# Design review: a nanobody on the helical face of YwaC

A methionine sits exposed on a helix of this target, and a binder that covers it needs greasy side chains there. The target is the GTP pyrophosphokinase YwaC from Bacillota, a type of enzyme that makes bacterial stress-signalling nucleotides; the chain used may be one domain of it. The binder is a nanobody, a single antibody domain that makes contact mainly through three loops, CDR1, CDR2 and CDR3. Structures and binding effects alike are computed by a model, not measured in the laboratory.

Target sequence: MDKLLVDEKDITLLKESEMLHGSYQEMVEMRLLYNAAIKQISTKLEILNEEFNVKNARNPIHHVEARLKSPQSIIKKLNLKSMDISITSAKQLNDIAGIRVVCGYLDDVYNIAEMLLMQTDIKLVKYQDYIKQPNFNGYRSLHLDIEVPVFLSDHIENVIVEVQIRTVAQDFWASLEHDIRYKSDKYIPQDICDDMLQSANEIAEIDLKMQETFKKIQNI

Starting nanobody: QVQLQESGGGLVQSGGSLRLSCAASRNILHPIEMGWYRQAPGNQRELVASITLLFDIEYVDSVKGRFTISRDIAENTVYLQMNSLNPEDTAVYYCKGRLRIRGRYYDYWGKGTQVTVSS

Computed backbone of the complex, before any changes:
Amino acid sequence: MDKLLVDEKDITLLKESEMLHGSYQEMVEMRLLYNAAIKQISTKLEILNEEFNVKNARNPIHHVEARLKSPQSIIKKLNLKSMDISITSAKQLNDIAGIRVVCGYLDDVYNIAEMLLMQTDIKLVKYQDYIKQPNFNGYRSLHLDIEVPVFLSDHIENVIVEVQIRTVAQDFWASLEHDIRYKSDKYIPQDICDDMLQSANEIAEIDLKMQETFKKIQNI
Amino acid sequence: QVQLQESGGGLVQSGGSLRLSCAASRNILHPIEMGWYRQAPGNQRELVASITLLFDIEYVDSVKGRFTISRDIAENTVYLQMNSLNPEDTAVYYCKGRLRIRGRYYDYWGKGTQVTVSS
């Protein structure tokens, strides 16, 4: 056997390590660390969702999505911040690992955030409430950059994860706006931008109405 | 036992600035709300500023634009930056923390720190 069989996963990791000016081993360790942080936070969310259901006969969380930032996106962000392209520099970013929590009602978004921030092994790094103060385009979501300890066999690594908490309706708008912007990144007429903003505002009104209807039913 | 430790009070001339801080003792859970109240002699204790775990902030009207509350959740610490002080701000300033434990609320108060603003 003159050649080792190389797994497609190993080839991908090697290419990604080269893009970030690092070794294969550094890339493997980075992915281990950030995936471990994702697992820890996702497990906390699962437990909190189950506890809420036991007490209130419903789940506030609809679903959870997780991702790691692509090497291309890491390089772009490092360049925007005038940082060296390296795995060490990449670890300074807050959004290498991302978790999206999609909830039913607006109150669920804030209840989940409060329950997370009460956890004493979670350290809040950044808090941005785009629901109360939307972006210029109408984007609404709650963003938490949180740091969690990952307990490895012989040491602890502190890892930052970006957590986005939003309603199903907010996620609907955000997903479609993202698709429109990427397909039309060079030219989006102002009237279309205004239509998207109006749609965001109408969806926000529906979120409020659905929550008020739910509260009325609970008071019968 | 939760204990609140205030610091940063003192004597300052009108127009000056002070920064108050208040640390809660280490705890399994973080307070859901922390804030500052003040009491001048002969007056009722009044809210000055409060901040929740979700960074909802409230100020009494007389301090808006001059005072800024902030919070370090990990350190169980709340800060009050007081700018453009005037003699009417003279009072004992008390730190307050609120915990929620098994659905019940528990309020904790510091011993207070004196702030005196001279003419």
């Amino acid at each position: 056997m003159d050649k080792l069989l190389v797994d497609e996963k190993d080839i991908t990791l090697l290419k990604e390590s080269e893009m970030l000016h690092g070794s294969y081993q550094e890339m493997v360790e980075m992915r281990l660390l950030y995936n471990a942080a994702i697992k820890q936070i996702s497990t906390k969310l699962e437990i909190l969702n189950e506890e809420f259901n036991v007490k209130n006969a419903r789940n506030p969380i609809h679903h959870v999505e997780a991702r790691l930032k692509s090497p291309q996106s890491i390089i772009k962000k490092l360049n925007l911040k005038s940082m060296d392209i390296s795995i060490t520099s990449a670890k300074q970013l807050n959004d290498i690992a991302g978790i999206r929590v999609v909830c039913g009602y607006l109150d669920d978004v804030y209840n989940i955030a409060e329950m997370l921030l009460m956890q004493t092994d979670i350290k809040l790094v950044k808090y941005q409430d785009y629901i109360k103060q939307p972006n210029f385009n109408g984007y609404r979501s709650l963003h938490l950059d949180i740091e969690v300890p990952v307990f490895l066999s012989d040491h602890i690594e502190n890892v930052i994860v970006e957590v986005q908490i939003r309603t199903v309706a907010q996620d609907f708008w955000a997903s479609l706006e993202h698709d429109i912007r990427y397909k039309s990144d060079k030219y989006i007429p102002q009237d279309i931008c205004d239509d998207m903003l109006q749609s965001a505002n109408e969806i926000a009104e529906i979120d409020l109405k659905m929550q008020e209807t739910f509260k009325k039913i609970q008071n019968i | 036992q939760v204990q609140l430790q205030e610091s940063g009070g003192g004597l300052v001339q009108s127009g000056g600035s002070l920064r108050l801080s208040c640390a809660a003792s280490r705890n399994i859970l973080h307070p859901i709300e922390m804030g500052w109240y003040r009491q001048a002699p002969g007056n009722q204790r009044e809210l000055v500023a409060s901040i929740t775990l979700l960074f909802d902030i409230e100020y009494v009207d007389s301090v808006k634009g001059r005072f800024t509350i902030s919070r370090d959740i990990a350190e169980n610490t709340v800060y009050l930056q007081m700018n453009s002080l005037n003699p009417e701000d003279t009072a004992v300033y008390y730190c307050k923390g609120r915990l929620r434990i098994r659905g019940r609320y528990y309020d904790y108060w510091g011993k207070g720190t004196q702030v005196t603003v001279s003419s």

Residues are numbered sequentially along each chain, not by an antibody scheme. The methionine is the target's M118. Beside it on helices lie the target's Y110, A113, E114 and L117; L124 and Y127 are on strands, and Q119, T120, I122 and K132 are in loops.

In the starting design, the binder's L29, H30 and I32 from CDR1 and L53 from CDR2 all lie against M118. L54 fills a mostly non-polar site formed by Y110, A113, E114 and Y127, and its backbone hydrogen-bonds to Y127. F55 covers L124 and Y127. Two salt bridges flank this greasy centre: the binder's D56 with K132, and its R100 with E114. The starting design is the first current lead.

## 1. R100K

This variant replaces the arginine at position 100, in CDR3, with lysine. Predicted binding is about the same, so the current lead stays as it is. In the lead, R100 forms a salt bridge with the target's E114. K100 no longer shows that pairing and makes only slight contact with M118. Lysine keeps the positive charge close to an acidic residue, which may be why losing the defined salt bridge costs so little.

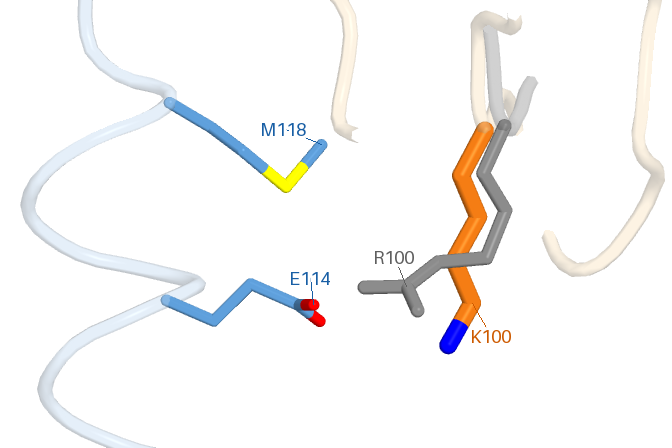
Binder position 100 in R100K, with the old side chain in gray, the new one in orange and the target's E114 and M118 in blue. Dashes in these pictures mark polar contacts in a single prediction; the text counts only contacts that most of the models share.

## 2. R100L

The same CDR3 position now takes leucine. Predicted binding is far weaker, and the lead is unchanged. R100 pairs with the target's E114 in the lead, but the model finds no reliable placement for the leucine variant, so its new contacts can't be read. Leucine is uncharged and can't form a salt bridge with E114, which is the likely problem. Lysine, which retains the charge, is tolerated at this position.

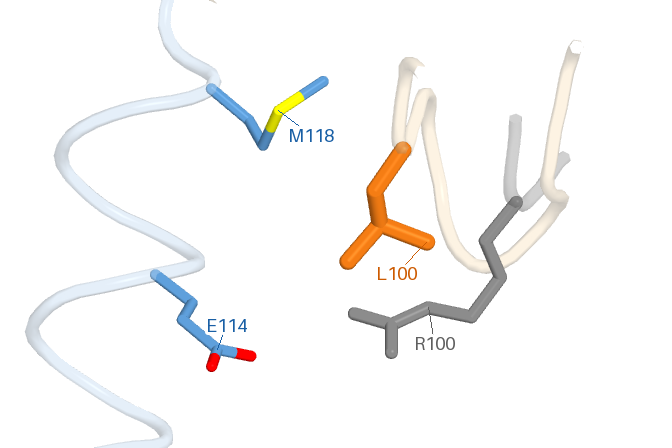
R100L at binder position 100, shown with the target's E114 and M118.

## 3. L54R

Here the replacement is in CDR2, where leucine 54 becomes arginine. The variant has far weaker predicted binding and is not carried forward. L54 rests against the target's Y110, A113, E114 and Y127, while its backbone hydrogen-bonds to Y127. With arginine, no trustworthy pose emerges. A long, charged side chain probably suits this largely non-polar site poorly, even with the acidic E114 at its edge.

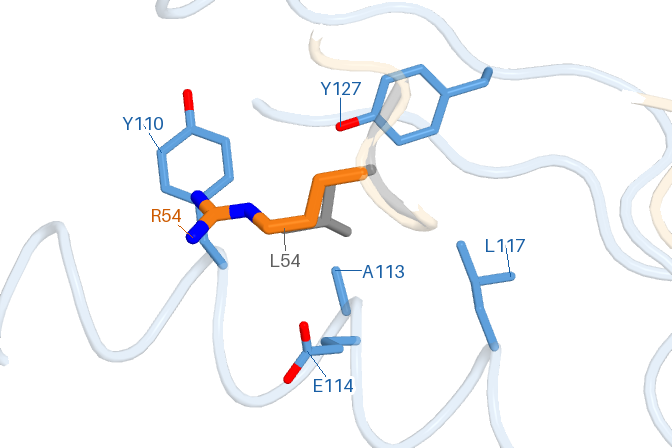
L54R laid onto the earlier design's pose, near the target's Y110, A113, E114, L117 and Y127.

## 4. L53I

Next to that position, leucine 53 in CDR2 is exchanged for isoleucine. Predicted binding is stronger, and this variant becomes the current lead. L53 covers the target's L117 and M118; I53 keeps both contacts and adds one with E114. The two side chains are equally greasy and the same size, differing only in where they branch. The broader contact may account for the gain.

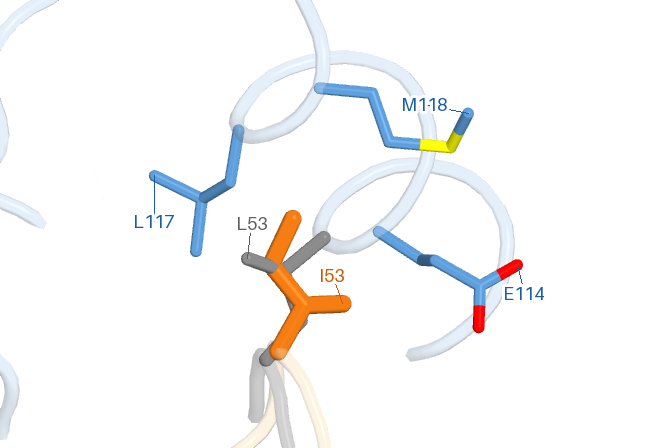
L53I beside the target's E114, L117 and M118.

## 5. F55M

Phenylalanine 55, also in CDR2, gives way to methionine. Predicted binding is weaker, so the lead keeps its phenylalanine. Both side chains lie against the target's L124 and Y127. The variant even gains contacts elsewhere: the side chain of the binder's H30 hydrogen-bonds to the backbone of Q119, and the binder's I73 reaches L124. These additions don't make up the difference. Methionine is greasy but has no aromatic ring, and losing the ring's broad surface is a plausible cause.

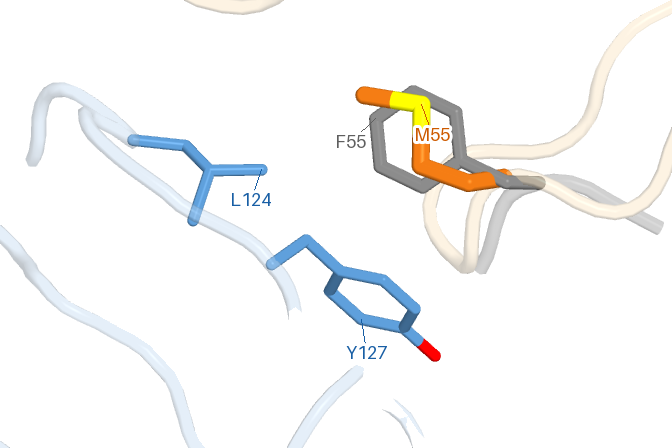
F55M against the target's L124 and Y127.

## 6. L54Y

Position 54 comes up again, this time with tyrosine in place of leucine. The result is far weaker predicted binding, and the lead stands. Its L54 touches the target's Y110, A113 and E114 and keeps the backbone hydrogen bond to Y127. The model can't place the tyrosine variant with confidence. Tyrosine is bulkier than leucine and carries a polar hydroxyl, so size, polarity or both may be at fault. Arginine, also larger and more polar than leucine, fares just as badly here.

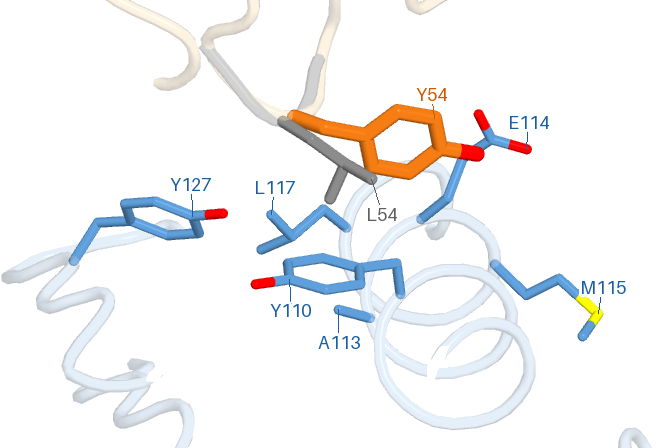
L54Y laid onto the earlier design's pose, with the target's Y110, A113, E114, M115, L117 and Y127.

## 7. F55Y

This replacement keeps the aromatic ring at position 55 and adds a hydroxyl, turning phenylalanine into tyrosine. Even so, predicted binding is far weaker, and the variant is dropped. F55 lies on the target's L124 and Y127; for Y55 the model offers no dependable pose. The added polarity may be poorly tolerated against this greasy patch. An aromatic ring alone is evidently not enough for a good prediction at this position.

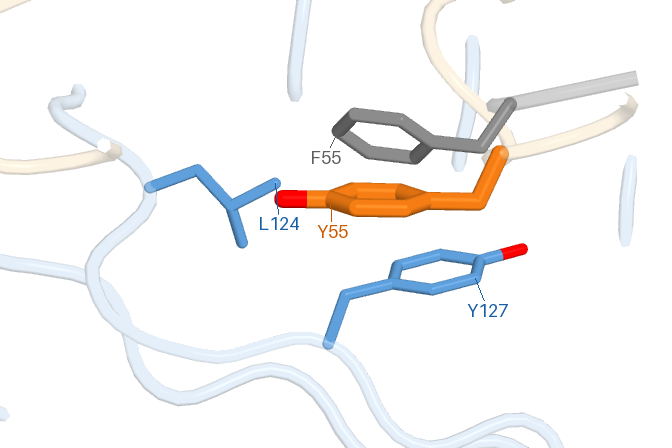
F55Y near the target's L124 and Y127.

## 8. H30Q + I53W

Two replacements arrive together: histidine 30 in CDR1 becomes glutamine, and isoleucine 53 in CDR2 becomes tryptophan. The pair gives far weaker predicted binding, leaving the lead unchanged. In the lead, H30 contacts the target's M118 and T120, while I53 covers E114, L117 and M118. No reliable arrangement is found for the double variant. Tryptophan is much larger than isoleucine and may not fit, but neither edit is tried alone, so the loss can't be assigned.

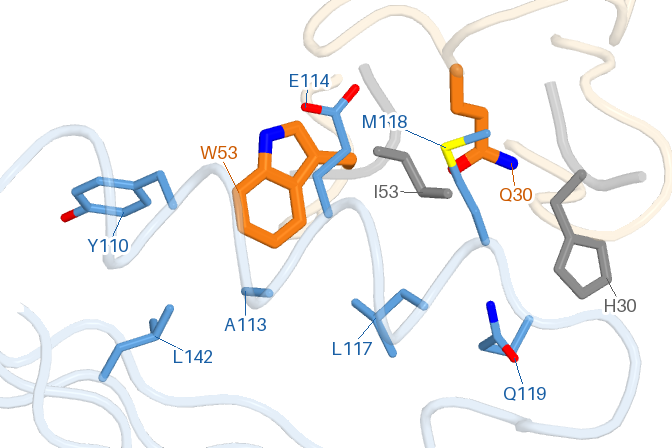
H30Q and I53W, with the target's Y110, A113, E114, L117, M118, Q119 and L142.

## 9. H30R

Histidine 30 is replaced again, now by arginine and with no other change. Predicted binding is stronger, and H30R joins L53I in the current lead. The old histidine touches the target's M118 and T120. R30 keeps both contacts, and its side chain also hydrogen-bonds to the backbone of L117, Q119, T120 and I122. Arginine is longer than histidine and can form several hydrogen bonds at once, which probably explains the improvement.

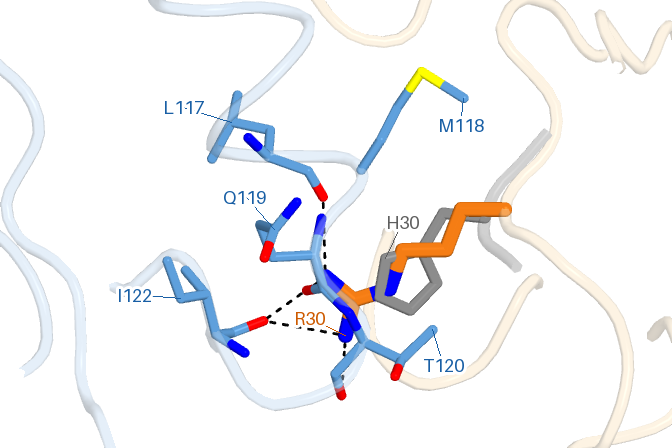
H30R reaching the target's L117, M118, Q119, T120 and I122.

## 10. Y105D

In CDR3, tyrosine 105 becomes aspartate. Predicted binding is about the same, and the lead is kept. Neither the tyrosine nor the aspartate has a lasting contact with the target. The replacement is drastic, swapping a large aromatic side chain for a small acidic one, but it happens away from the modelled interface, which is probably why it matters so little.

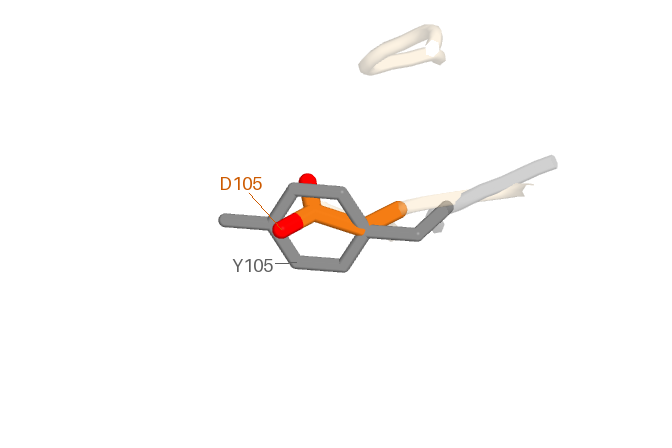
Y105D in the binder's CDR3, with no target residue close enough to be drawn.

## 11. I101L

Isoleucine 101, the neighbour of R100 in CDR3, is exchanged for leucine. There is no real change in predicted binding, so the lead remains. Neither side chain holds a stable contact with the target. The two are also alike in size and greasiness, so a neutral result is unsurprising.

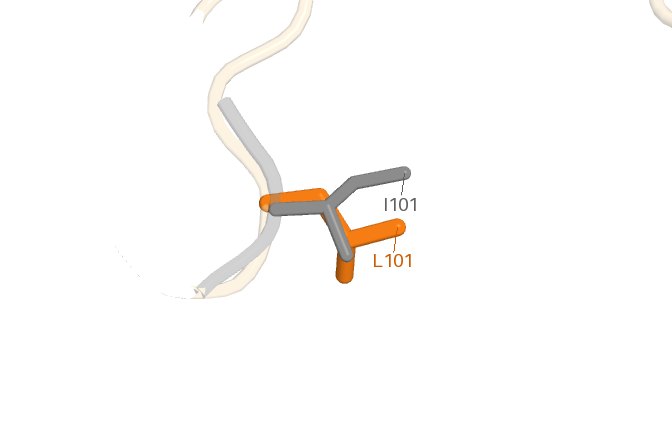
I101L in the binder's CDR3, with no target residue close enough to be drawn.

## 12. I32V + L54V

This variant trims two greasy side chains to valine, at position 32 in CDR1 and position 54 in CDR2. Predicted binding holds level, and neither edit is carried forward. V32 still covers the target's M118, as I32 does. V54 retains the contacts with Y110, A113 and E114, plus the backbone hydrogen bond to Y127. Valine is slightly smaller but equally non-polar, which fits the unchanged contacts. As a pair, the edits show only their combined effect.

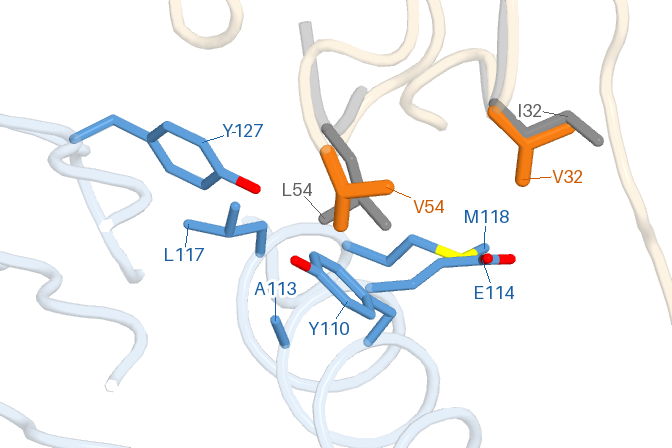
I32V and L54V beside the target's Y110, A113, E114, L117, M118 and Y127.

## 13. R30G + F55W

Arginine 30 becomes glycine while phenylalanine 55 becomes tryptophan. Predicted binding is far weaker, and the lead is retained. R30 hydrogen-bonds through its side chain to the backbone of the target's L117, Q119, T120 and I122 and lies against M118 and T120; F55 covers L124 and Y127. The double variant has no pose that can be trusted. Glycine has no side chain with which to replace the arginine's contacts, a likely part of the loss. The share due to tryptophan remains unknown.

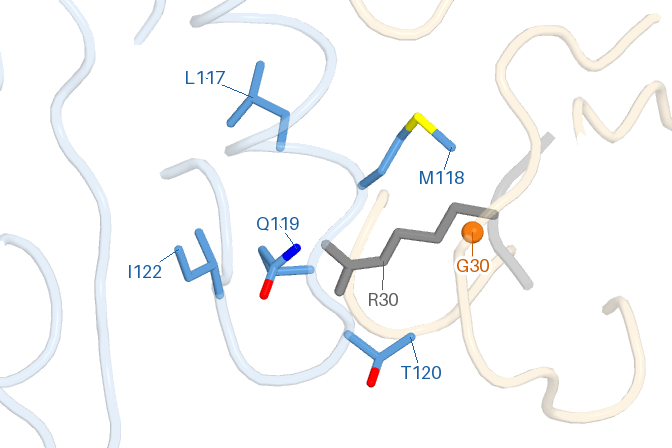
R30G, with the target's L117, M118, Q119, T120 and I122.

## 14. F55M + R100G

Methionine returns at position 55, joined by glycine in place of arginine 100. Predicted binding is far weaker, and the lead stays put. M55 keeps only a slight contact with the target's L124, and G100 no longer pairs with E114. The whole pose shifts: L54 loses Y110 and its backbone hydrogen bond to Y127, while the binder's L29 gains M118 and its I101 gains the target's F52 and N111. Removing the charge at position 100 probably contributes, but the two edits can't be separated here.

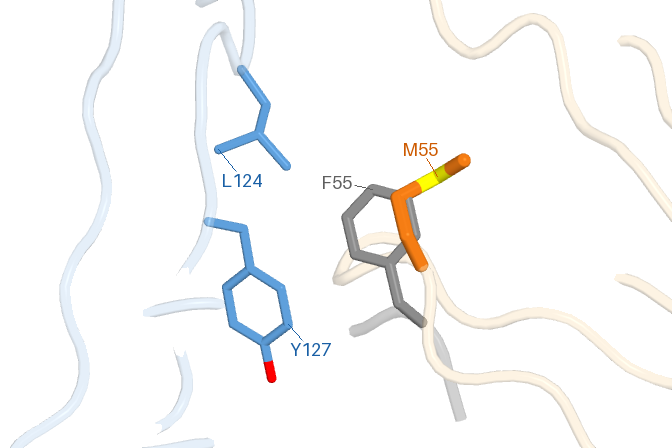
F55M, with the target's L124 and Y127.

## 15. I28T

Isoleucine 28, at the start of CDR1, becomes threonine. Predicted binding is about the same, so the lead is unchanged. I28 has no lasting target contact in this lead, although its backbone hydrogen-bonds to T120 in the starting design. T28 makes only a faint contact with T120. With so little interface at stake, a neutral outcome is reasonable.

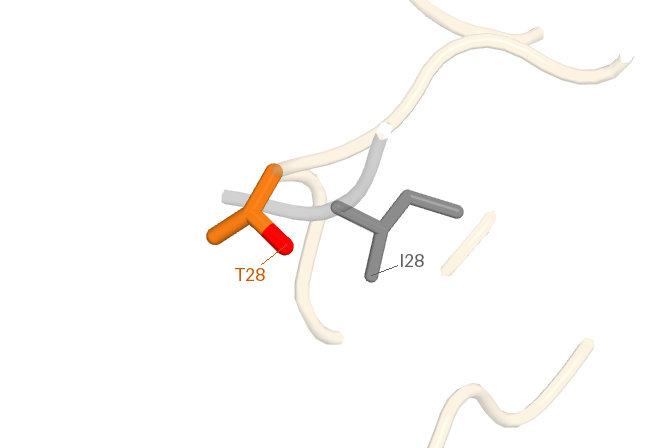
I28T in the binder's CDR1, with no target residue close enough to be drawn.

## 16. E33I + L54V

Glutamate 33 in CDR1 becomes isoleucine, and valine appears again at position 54. Predicted binding shows no clear change, and the lead keeps E33 and L54. Position 33 lacks a steady target contact before and after, despite the switch from acidic to greasy. V54 still touches A113 and E114 and keeps the backbone hydrogen bond to Y127, but loses Y110. That loss may be minor, or something else may offset it; the pair can't say which.

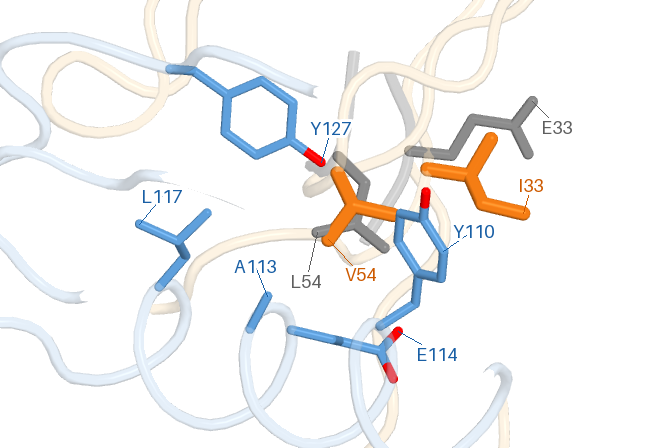
E33I and L54V, with the target's Y110, A113, E114, L117 and Y127.

## 17. P31L + L54V

Proline 31 in CDR1 becomes leucine, again alongside valine at position 54. This time predicted binding is stronger, and both edits enter the current lead. Position 31 has no steady target contact with either residue. V54 keeps every contact L54 makes: Y110, A113, E114 and the backbone hydrogen bond to Y127. The contacts therefore don't explain the gain. L54V also occurs in two neutral pairs, which hints that P31L matters, but P31L is never tried alone.

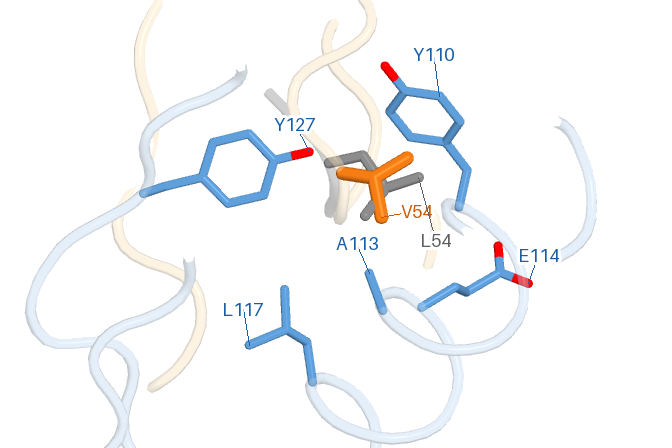
L54V, with the target's Y110, A113, E114, L117 and Y127.

## The final design

The last lead is the overall best. It carries H30R, P31L, L53I and L54V, and its predicted binding is far stronger than that of the starting design. The model is confident in its interface.

Final nanobody: QVQLQESGGGLVQSGGSLRLSCAASRNILRLIEMGWYRQAPGNQRELVASITIVFDIEYVDSVKGRFTISRDIAENTVYLQMNSLNPEDTAVYYCKGRLRIRGRYYDYWGKGTQVTVSS

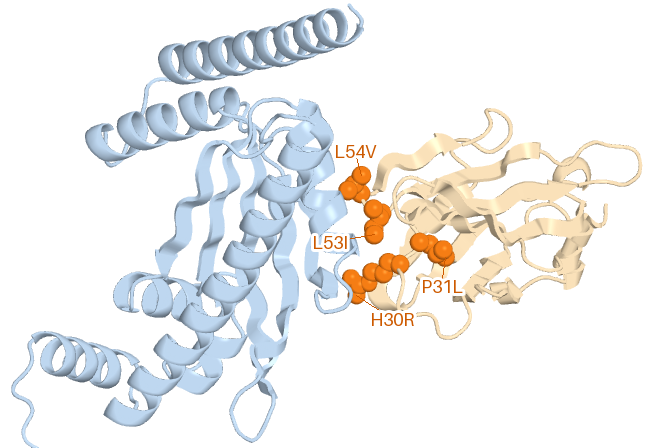
The whole final complex, with the target in pale blue, the binder in pale orange and the side chains that differ from the start as orange spheres.

## What this target wants from a binder

The predictions favor a compact, greasy centre with charged or hydrogen-bonding groups around it. At position 30, arginine is the best choice seen: its side chain hydrogen-bonds to the backbone of the target's L117, Q119 and I122 in the final design while covering M118 and T120. Glutamine and glycine there appear only in failing pairs, so their own cost is uncertain.

Around M118, positions 32 and 53 suit non-polar side chains. Isoleucine is favored over leucine at 53; tryptophan is a risk, though it is seen only beside H30Q. Valine at 32 looks acceptable, on the evidence of one neutral pair.

Position 54 calls for a modest aliphatic side chain. Leucine and valine both fit, while arginine and tyrosine, each tried alone, are predicted to be far worse. Position 55 favors phenylalanine against L124 and Y127. Methionine alone weakens the prediction and tyrosine alone does so severely; tryptophan is unproven, having failed only in company with R30G.

At position 100, a positive charge near E114 is the safer choice. Lysine matches arginine in the starting design, whereas leucine is far worse. D56 pairs with K132 throughout the leads, but no replacement tests it, so keeping it is simply prudent.

Positions 28, 101 and 105 tolerate the single changes tried, and 33 seems tolerant within a pair. Leucine at 31 is worth keeping with V54, though testing each alone would show where that last predicted gain comes from.